# A minibinder for bifunctional adenosylcobalamin biosynthesis protein

The target is bacterial bifunctional adenosylcobalamin biosynthesis protein.

Target sequence: MPVTLILGGARSGKSRRAEAIATELSETPIYVATAPLIDNDHEWLERIERHRQERADHWQLIEEELKLTAVLQAADGPESVVLIDCLTLWISNLIFGGRDIEQEVERLCELLPKLAGNVILVANEVGMGVVPEAPEGRQFRDAQGRLNQRIAALADRVEFIAAGLPICLKQNSLKGDKK

Starting binder: MRRRRRGSSPRQRRRIRRILRRLFRRLLRLLKRSPRFSRSYRFAKKLYRDFRRNGELSERQAARLVIIILDGLSDYVDDEVFELAEEYAEVINE

Structure prediction before any mutation:
């Protein structure tokens, strides 16, 4: 099963590249948004519900800040294309939620090779920008860096996006020898 | 080893407040345009309310906001939001 990791710094175009890959693979790719969940805002929810219908008609949208492995398992199928946007926010959510980062990363890394469909993962390449000095900022950078290395090791394709242009860092067999 | 001060001077606090007011107003407008950002919008709106109430963000809130904008949403925000977030991150690291 092809696992693709798309890396880049801030403002690199990595998300647009990942979206392009997903839409080349499927007419109905699944978009997993990992942005954090905070408060209920009923008035705002009504407004967003209307805009959601206007913007998401080509993608199946799943919002999940923490339970990434559960979402991947439920979405997986031989023809599925799942875009995780992004692992960076997922790591942030784990840290700020006081979760066991190492355990969650290990679970994800054990799952990805077992999936039947295509998974595209977006992550920030750390060390390329301003870093908050708060303890959580340092923890975030360290955890993100370790996750990037682990995913890159198991991925079939790794791209680094610079100024909107993909640089292939790793490419295994296109047929996915994992069968 | 040099550490940045946790607290800030009155002048620094006024600068931070100007940056955050401009940052939140523009960020919230951008985020409410798309369903993909519904959670980010709610998160940013909560932080803005806390900022309005308290006059500041906590160190944890500031770090999380900076990470979300500069690392998580950097491909989606416009240049002004990105530059304001960079300025904020630099000021809070001083």
């Amino acid at each position: 099963m092809p696992v693709t990791l798309i890396l880049g710094g801030a403002r690199s175009g990595k998300s647009r590249r990942a979206e392009a890959i997903a839409t080349e693979l499927s007419e109905t790719p699944i978009y997993v948004a990992t942005a954090p969940l905070i408060d209920n805002d009923h008035e705002w929810l009504e407004r967003i519900e209307r805009h959601r219908q206007e913007r998401a008609d080509h993608w199946q949208l799943i919002e999940e800040e923490l339970k990434l492995t559960a979402v991947l398992q439920a979405a997986d199928g031989p023809e599925s294309v799942v875009l995780i946007d992004c692992l960076t926010l997922w790591i942030s959510n784990l840290i700020f939620g006081g979760r066991d980062i190492e355990q969650e990363v290990e679970r994800l890394c054990e799952l990805l090779p077992k999936l039947a469909g295509n998974v595209i993962l977006v992550a920030n390449e750390v060390g390329m920008g301003v870093v908050p000095e708060a303890p959580e900022g340092r923890q975030f950078r360290d955890a993100q860096g370790r996750l990037n290395q682990r995913i890159a090791a198991l991925a079939d394709r790794v791209e680094f996006i610079a100024a909107g242009l993909p640089i292939c860092l790793k490419q295994n067999s296109l047929k996915g020898d994992k069968k | 080893m040099r550490r940045r001060r946790r607290g800030s001077s009155p002048r620094q606090r006024r600068r931070i407040r100007r940056i955050l007011r401009r940052l939140f107003r523009r960020l919230l407008r951008l985020l409410k345009r798309s369903p993909r950002f519904s959670r980010s919008y709610r998160f940013a709106k909560k932080l803005y309310r806390d900022f309005r109430r308290n006059g500041e963000l906590s160190e944890r809130q500031a770090a999380r906001l900076v990470i979300i904008i500069l690392d998580g949403l950097s491909d989606y925000v416009d240049d002004e939001v990105f530059e304001l977030a960079e300025e904020y991150a630099e000021v809070i690291n001083e």

All structures and outcomes here are computed predictions that no experiment has verified.

## Binder helices 2 and 3

Problem: Does the swap R39N, in helix 2, strengthen or weaken the starting complex?

Solution: It is predicted to strengthen it. R39 forms a salt bridge with target E63 and touches target A35, P36 and L37. N39 gives up the bridge and P36 but still hydrogen-bonds to E63, so a smaller, neutral polar group may suffice here. This mutant becomes the template for further swaps.

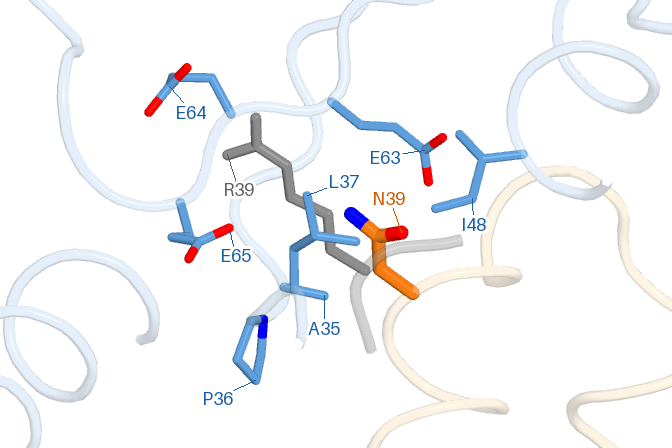
R39N near target A35, L37 and E63, with the old side chain gray, the new one orange and target residues blue. Here and below, any dashes link polar atoms that lie close in one sampled model; only those that persist from model to model count as bonds in the text.

Problem: Does E59L, in helix 3, leave the template's affinity intact?

Solution: Yes, predicted affinity is about the same. Both side chains rest against target A134, suggesting that the charge matters little. The template keeps E59.

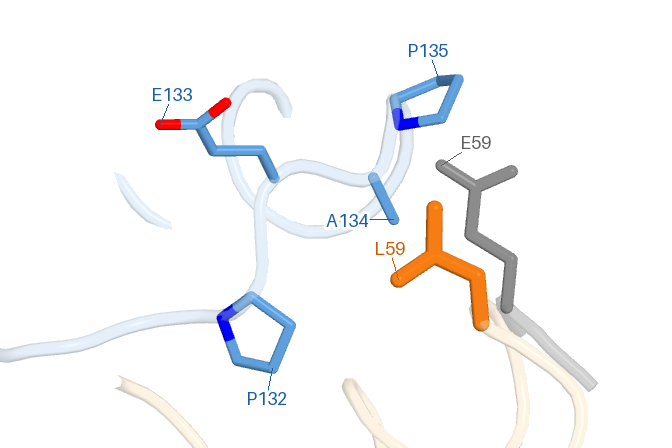
E59L beside the target loop from P132 to P135.

Problem: Would K45R, in helix 2, tighten or loosen the grip on the target?

Solution: Neither, in the model. Lysine and arginine both lack a lasting target contact here. Binder Y76 loses a hydrogen bond to target S15 at no evident cost, and K45 stays.

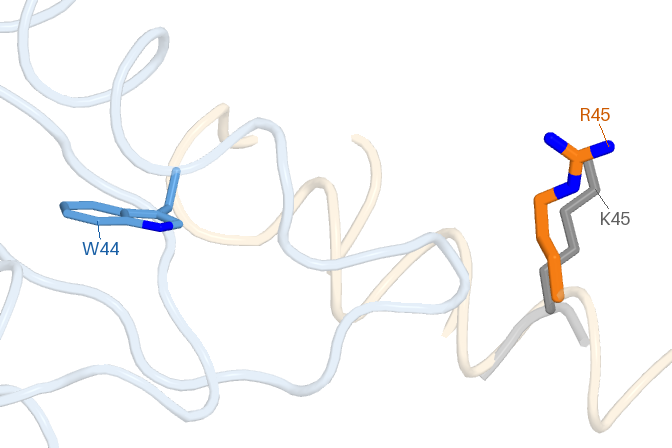
K45R with target W44.

Problem: Does D71F, in helix 3, strengthen or weaken the complex?

Solution: It greatly strengthens the modelled complex. D71 touches target N124 and F140. F71 keeps both, hydrogen-bonds to N124 through its own backbone, and adds target V126, G129, V130 and V131. The ring probably fills a greasy pocket where a charge is costly to bury. F71 joins the template.

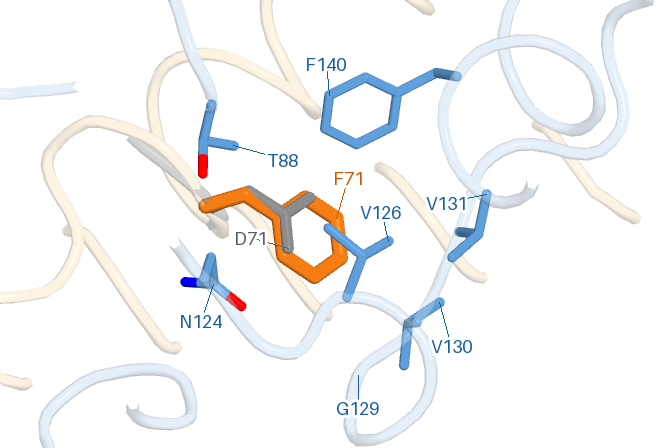
D71F among target N124, V126, V130, V131 and F140.

Problem: Does affinity stay intact with I67Y, in helix 3?

Solution: No, predicted affinity drops. Tyrosine retains target F96, P132 and F140 and adds S92 and V131. However, binder F71 loses target G129 and V130, and binder I68 loses target L89. The larger ring seems to crowd its neighbours, so I67 stays.

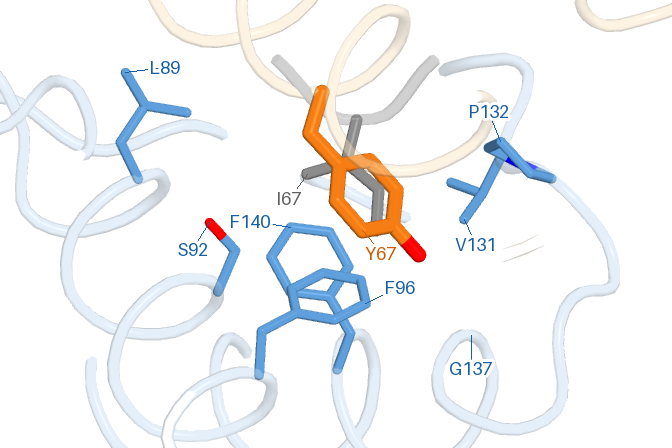
I67Y among target S92, F96, V131, P132 and F140.

## Binder helices 3 and 4 and the loop between them

Problem: Would the loop swaps S8A and S58T, with R64H in helix 3 and N93D in helix 4, tighten or loosen the grip?

Solution: They are expected to loosen it. Binder positions 8 and 58 make no lasting target contact. H64 still touches target F96 but lacks arginine's hydrogen bond to target N93. On the binder, N93D loses a hydrogen bond to the target V131 backbone and puts a negative charge near target E133. Either change could hurt, but neither is isolated, and all four are dropped.

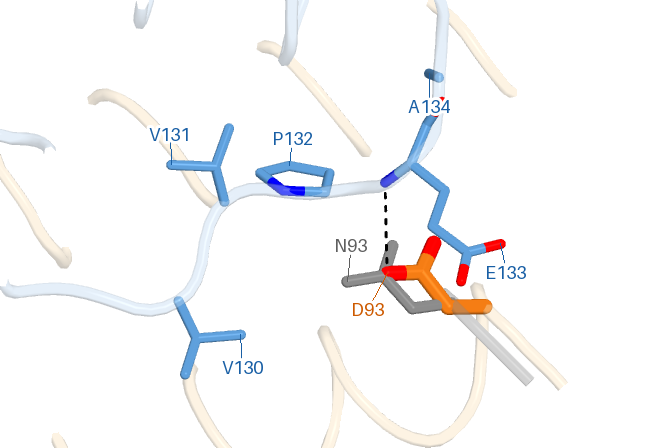
Binder N93D beside target V131, P132 and E133.

Problem: Does D75W, in the loop after helix 3, strengthen or weaken the complex?

Solution: It severely weakens the predicted complex. D75 accepts backbone hydrogen bonds from target R11 through S15 and forms a salt bridge with K14. That stretch resembles a phosphate-binding loop, which suits an anion. Tryptophan merely touches S15, and binder Y76 loses its hold on that residue. D75 stays.

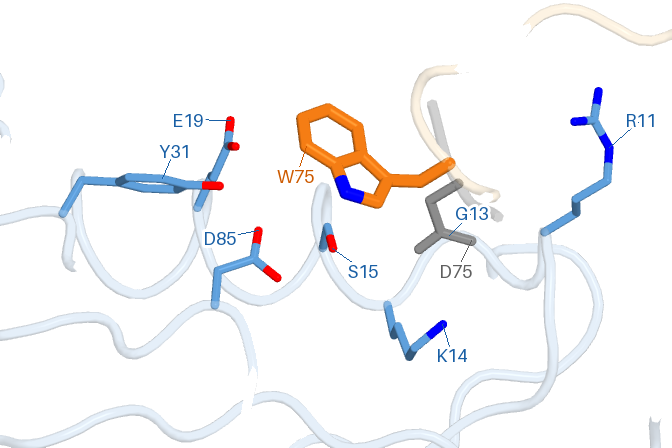
D75W near target R11, G13, K14 and S15.

Problem: Does G72Y, in helix 3, leave affinity intact?

Solution: No, computed affinity falls. Glycine only grazes target C86 and L89, while tyrosine presses against both and D85. Binder Y76 loses hydrogen bonds to target S15 and Y31, perhaps because the added bulk displaces it. G72 stays.

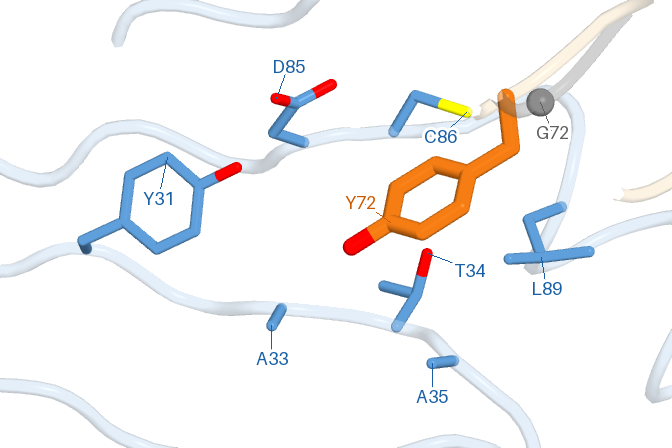
G72Y near target Y31, D85, C86 and L89.

Problem: Would R64W, in helix 3, tighten or loosen the grip?

Solution: Loosen it, the model predicts. Tryptophan keeps target F96 and reaches P36 but loses the hydrogen bond to target N93. Binder D75 also loses its bond to target G13. A flexible polar side chain may fit better than a rigid ring, and R64 stays.

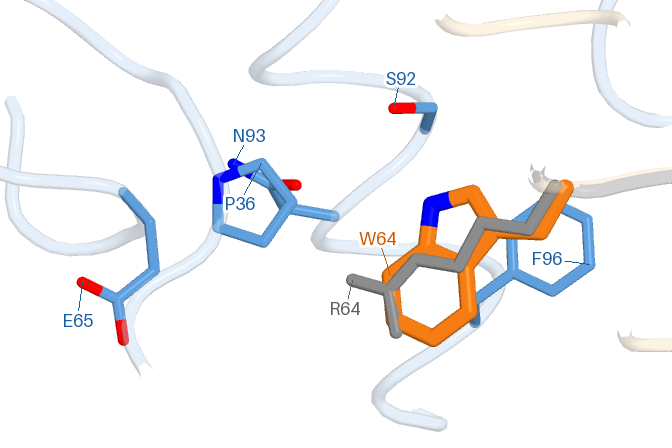
R64W among target P36, N93 and F96.

## Binder helix 2 and the wider interface

Problem: Does S40D, in helix 2, strengthen or weaken the complex?

Solution: It weakens the computed complex. Serine brushes target A35, and aspartate brushes P36 as well. Farther off, binder Y76 loses hydrogen bonds to target S15 and E19, but the local contacts offer no clear explanation. The swap is dropped.

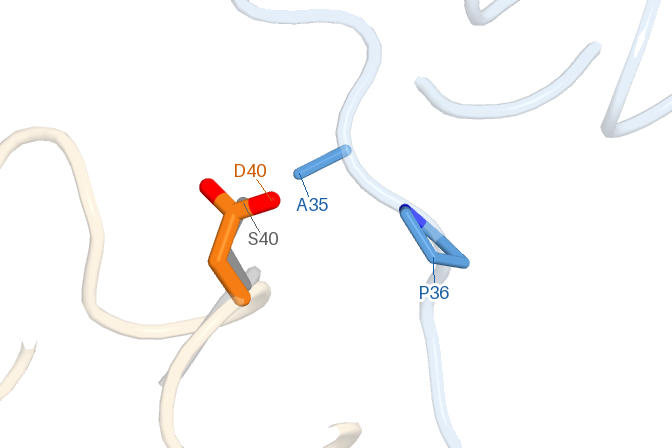
S40D beside target A35 and P36.

Problem: Do S38G and S40A in helix 2, with S74D and Y76H in the loop after helix 3, leave affinity intact?

Solution: No, predicted affinity actually increases. The G38 backbone gains a hydrogen bond to target E63, while A40 remains marginal. D74 keeps serine's contacts with target A10 and R11 and adds a salt bridge to K14. H76 bonds to target S15 and D85 but loses E19 and Y31. The new bonds may outweigh the losses, though no single swap can take the credit. All four enter the template.

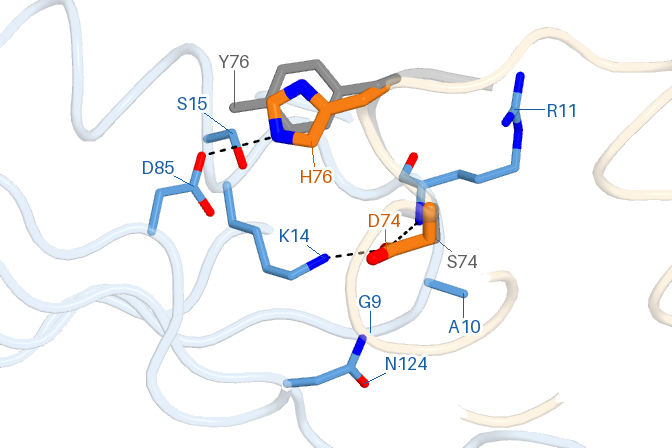
S74D and Y76H near target R11, K14, S15 and D85.

Problem: Would G38Q, N39Y, I67M and F82L, spread over helices 2 to 4, tighten or loosen the grip?

Solution: The modelled grip loosens. Q38 and M67 preserve the existing contacts, and Y39 adds target A35 and R50. L82 keeps target R11 but loses A10, while binder D74, D75 and V77 lose hydrogen bonds to target R11 or S12. A poorer fit on that loop may be responsible, but the swaps cannot be separated. None is kept.

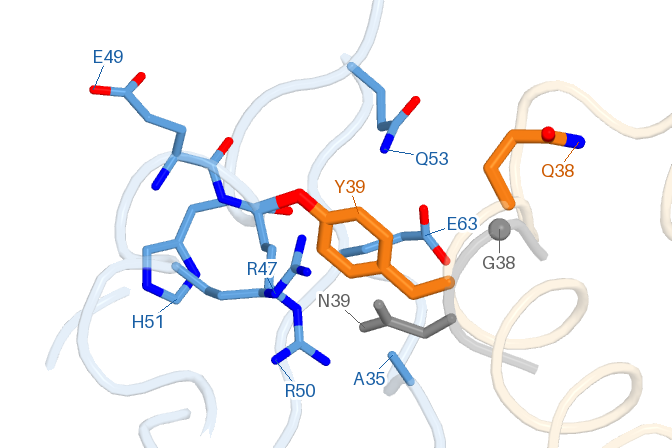
N39Y and G38Q near target A35, R50 and E63.

Problem: Do R64I and G72W in helix 3, with D79W and N93M in helix 4, strengthen or weaken the complex?

Solution: They are predicted to weaken it greatly. I64 still touches target F96, and W72 lodges against target A33, A35, D85, C86 and L89. W79 forfeits the salt bridge to target R11, and M93 the hydrogen bonds to the backbone of target V131 and E133. Added bulk apparently cannot replace these polar links, although the blame cannot be divided. The template is unchanged.

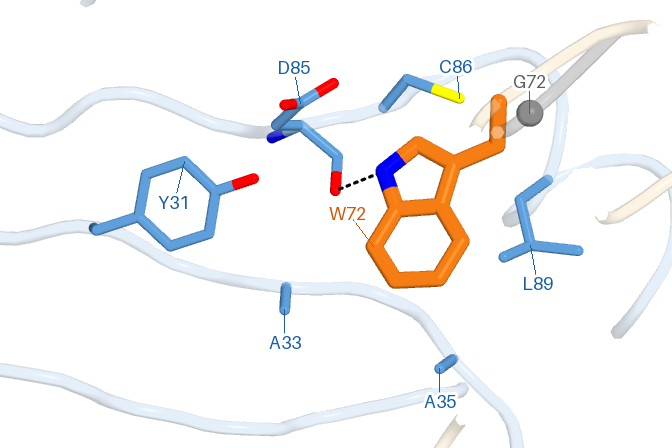
G72W among target A33, A35, D85, C86 and L89.

Problem: Does N39Q, in helix 2, leave affinity intact?

Solution: Yes, computed affinity holds about level. Glutamine keeps target E63, touches L37 and adds hydrogen bonds to E65 and the A35 backbone, without evident benefit. Either neutral amide seems to suit the site, and N39 stays.

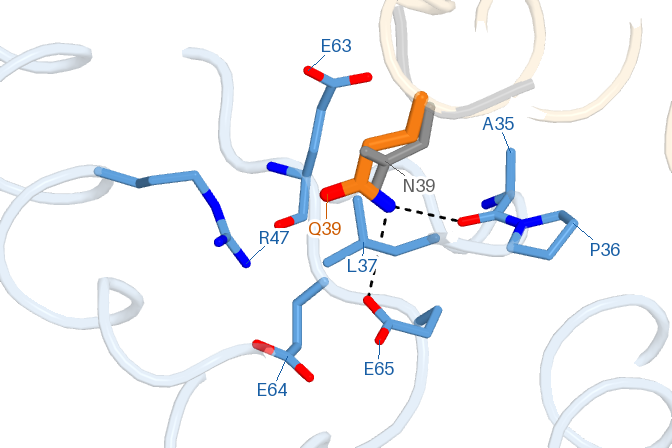
N39Q near target A35, L37, E63 and E65.

## Binder helix 3 and its adjoining loop

Problem: Would I68V, in helix 3, tighten or loosen the grip?

Solution: Tighten it, by prediction. Both side chains touch target P36 and L89, but with valine, binder N39 and F43 regain target L37 and I38, respectively. Trimming one carbon may let helix 2 settle closer. V68 joins the template.

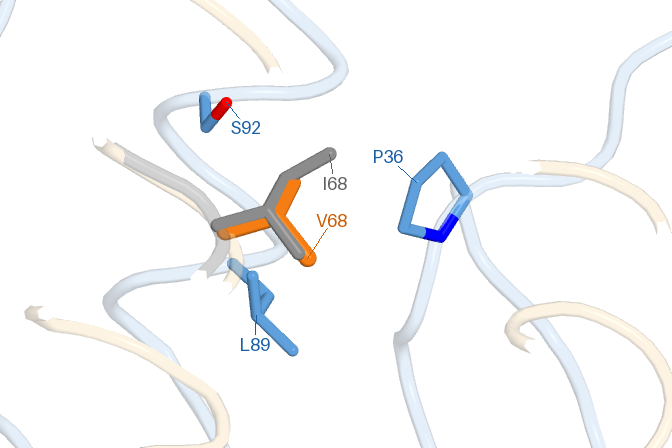
I68V with target P36, L89 and S92.

Problem: Does the loop swap D75Y strengthen or weaken the complex?

Solution: It is expected to weaken it. Tyrosine touches target S15 and R16 and hydrogen-bonds to E19, but abandons the K14 salt bridge and the backbone bonds from S12 through S15. As with tryptophan, losing the small anion is the likely cost. D75 stays.

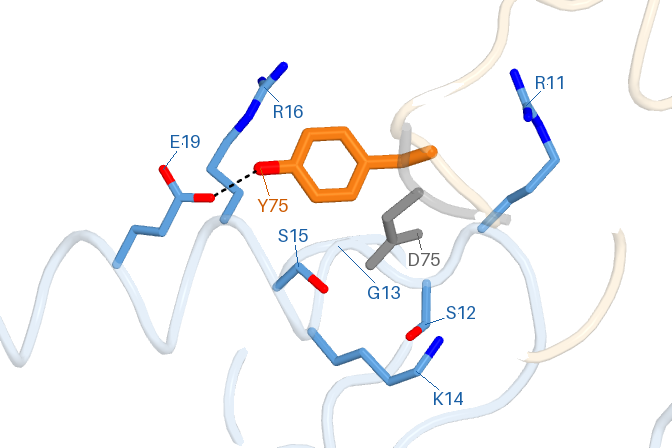
D75Y near target K14, S15, R16 and E19.

## The whole interface

The best design carries S38G, R39N, S40A, I68V, D71F, S74D and Y76H, and is predicted to bind far better than the start.

Its sequence: MRRRRRGSSPRQRRRIRRILRRLFRRLLRLLKRSPRFGNAYRFAKKLYRDFRRNGELSERQAARLVIVILFGLDDHVDDEVFELAEEYAEVINE

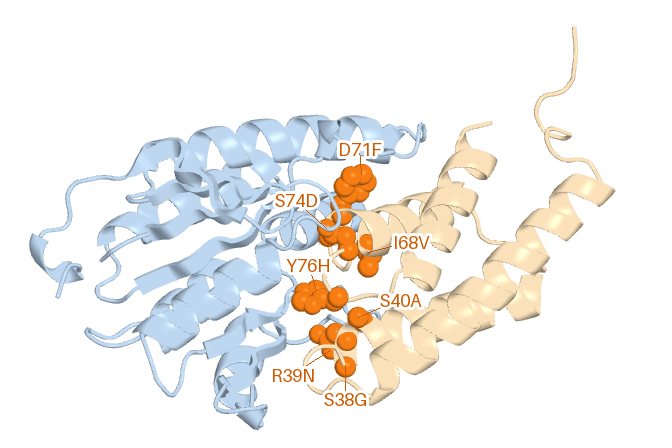
The final complex, with the target pale blue, the binder pale orange and the changed side chains as orange spheres.

The predictions favor two anchors on the binder. One is phenylalanine at 71, in the pocket lined by target V126, V130, V131 and F140. The other is aspartate at 75, held by the backbone of target S12 to S15 and the charge of K14.

Around the ring, they favor modest side chains: isoleucine at 67, valine at 68 and glycine at 72. A neutral amide suits binder position 39, opposite target E63, while G38, A40, D74 and H76 are supported only as a group. Binder R64, D79 and N93 supply polar links that appear worth keeping, though the latter two are changed only in combined mutants.

The predictions disfavor bulky aromatics at binder positions 64, 67, 72 and 75, and aspartate at 40. New contacts seem to be a poor trade when they disturb the pocket around F71 or the hydrogen bonds of the binder loop.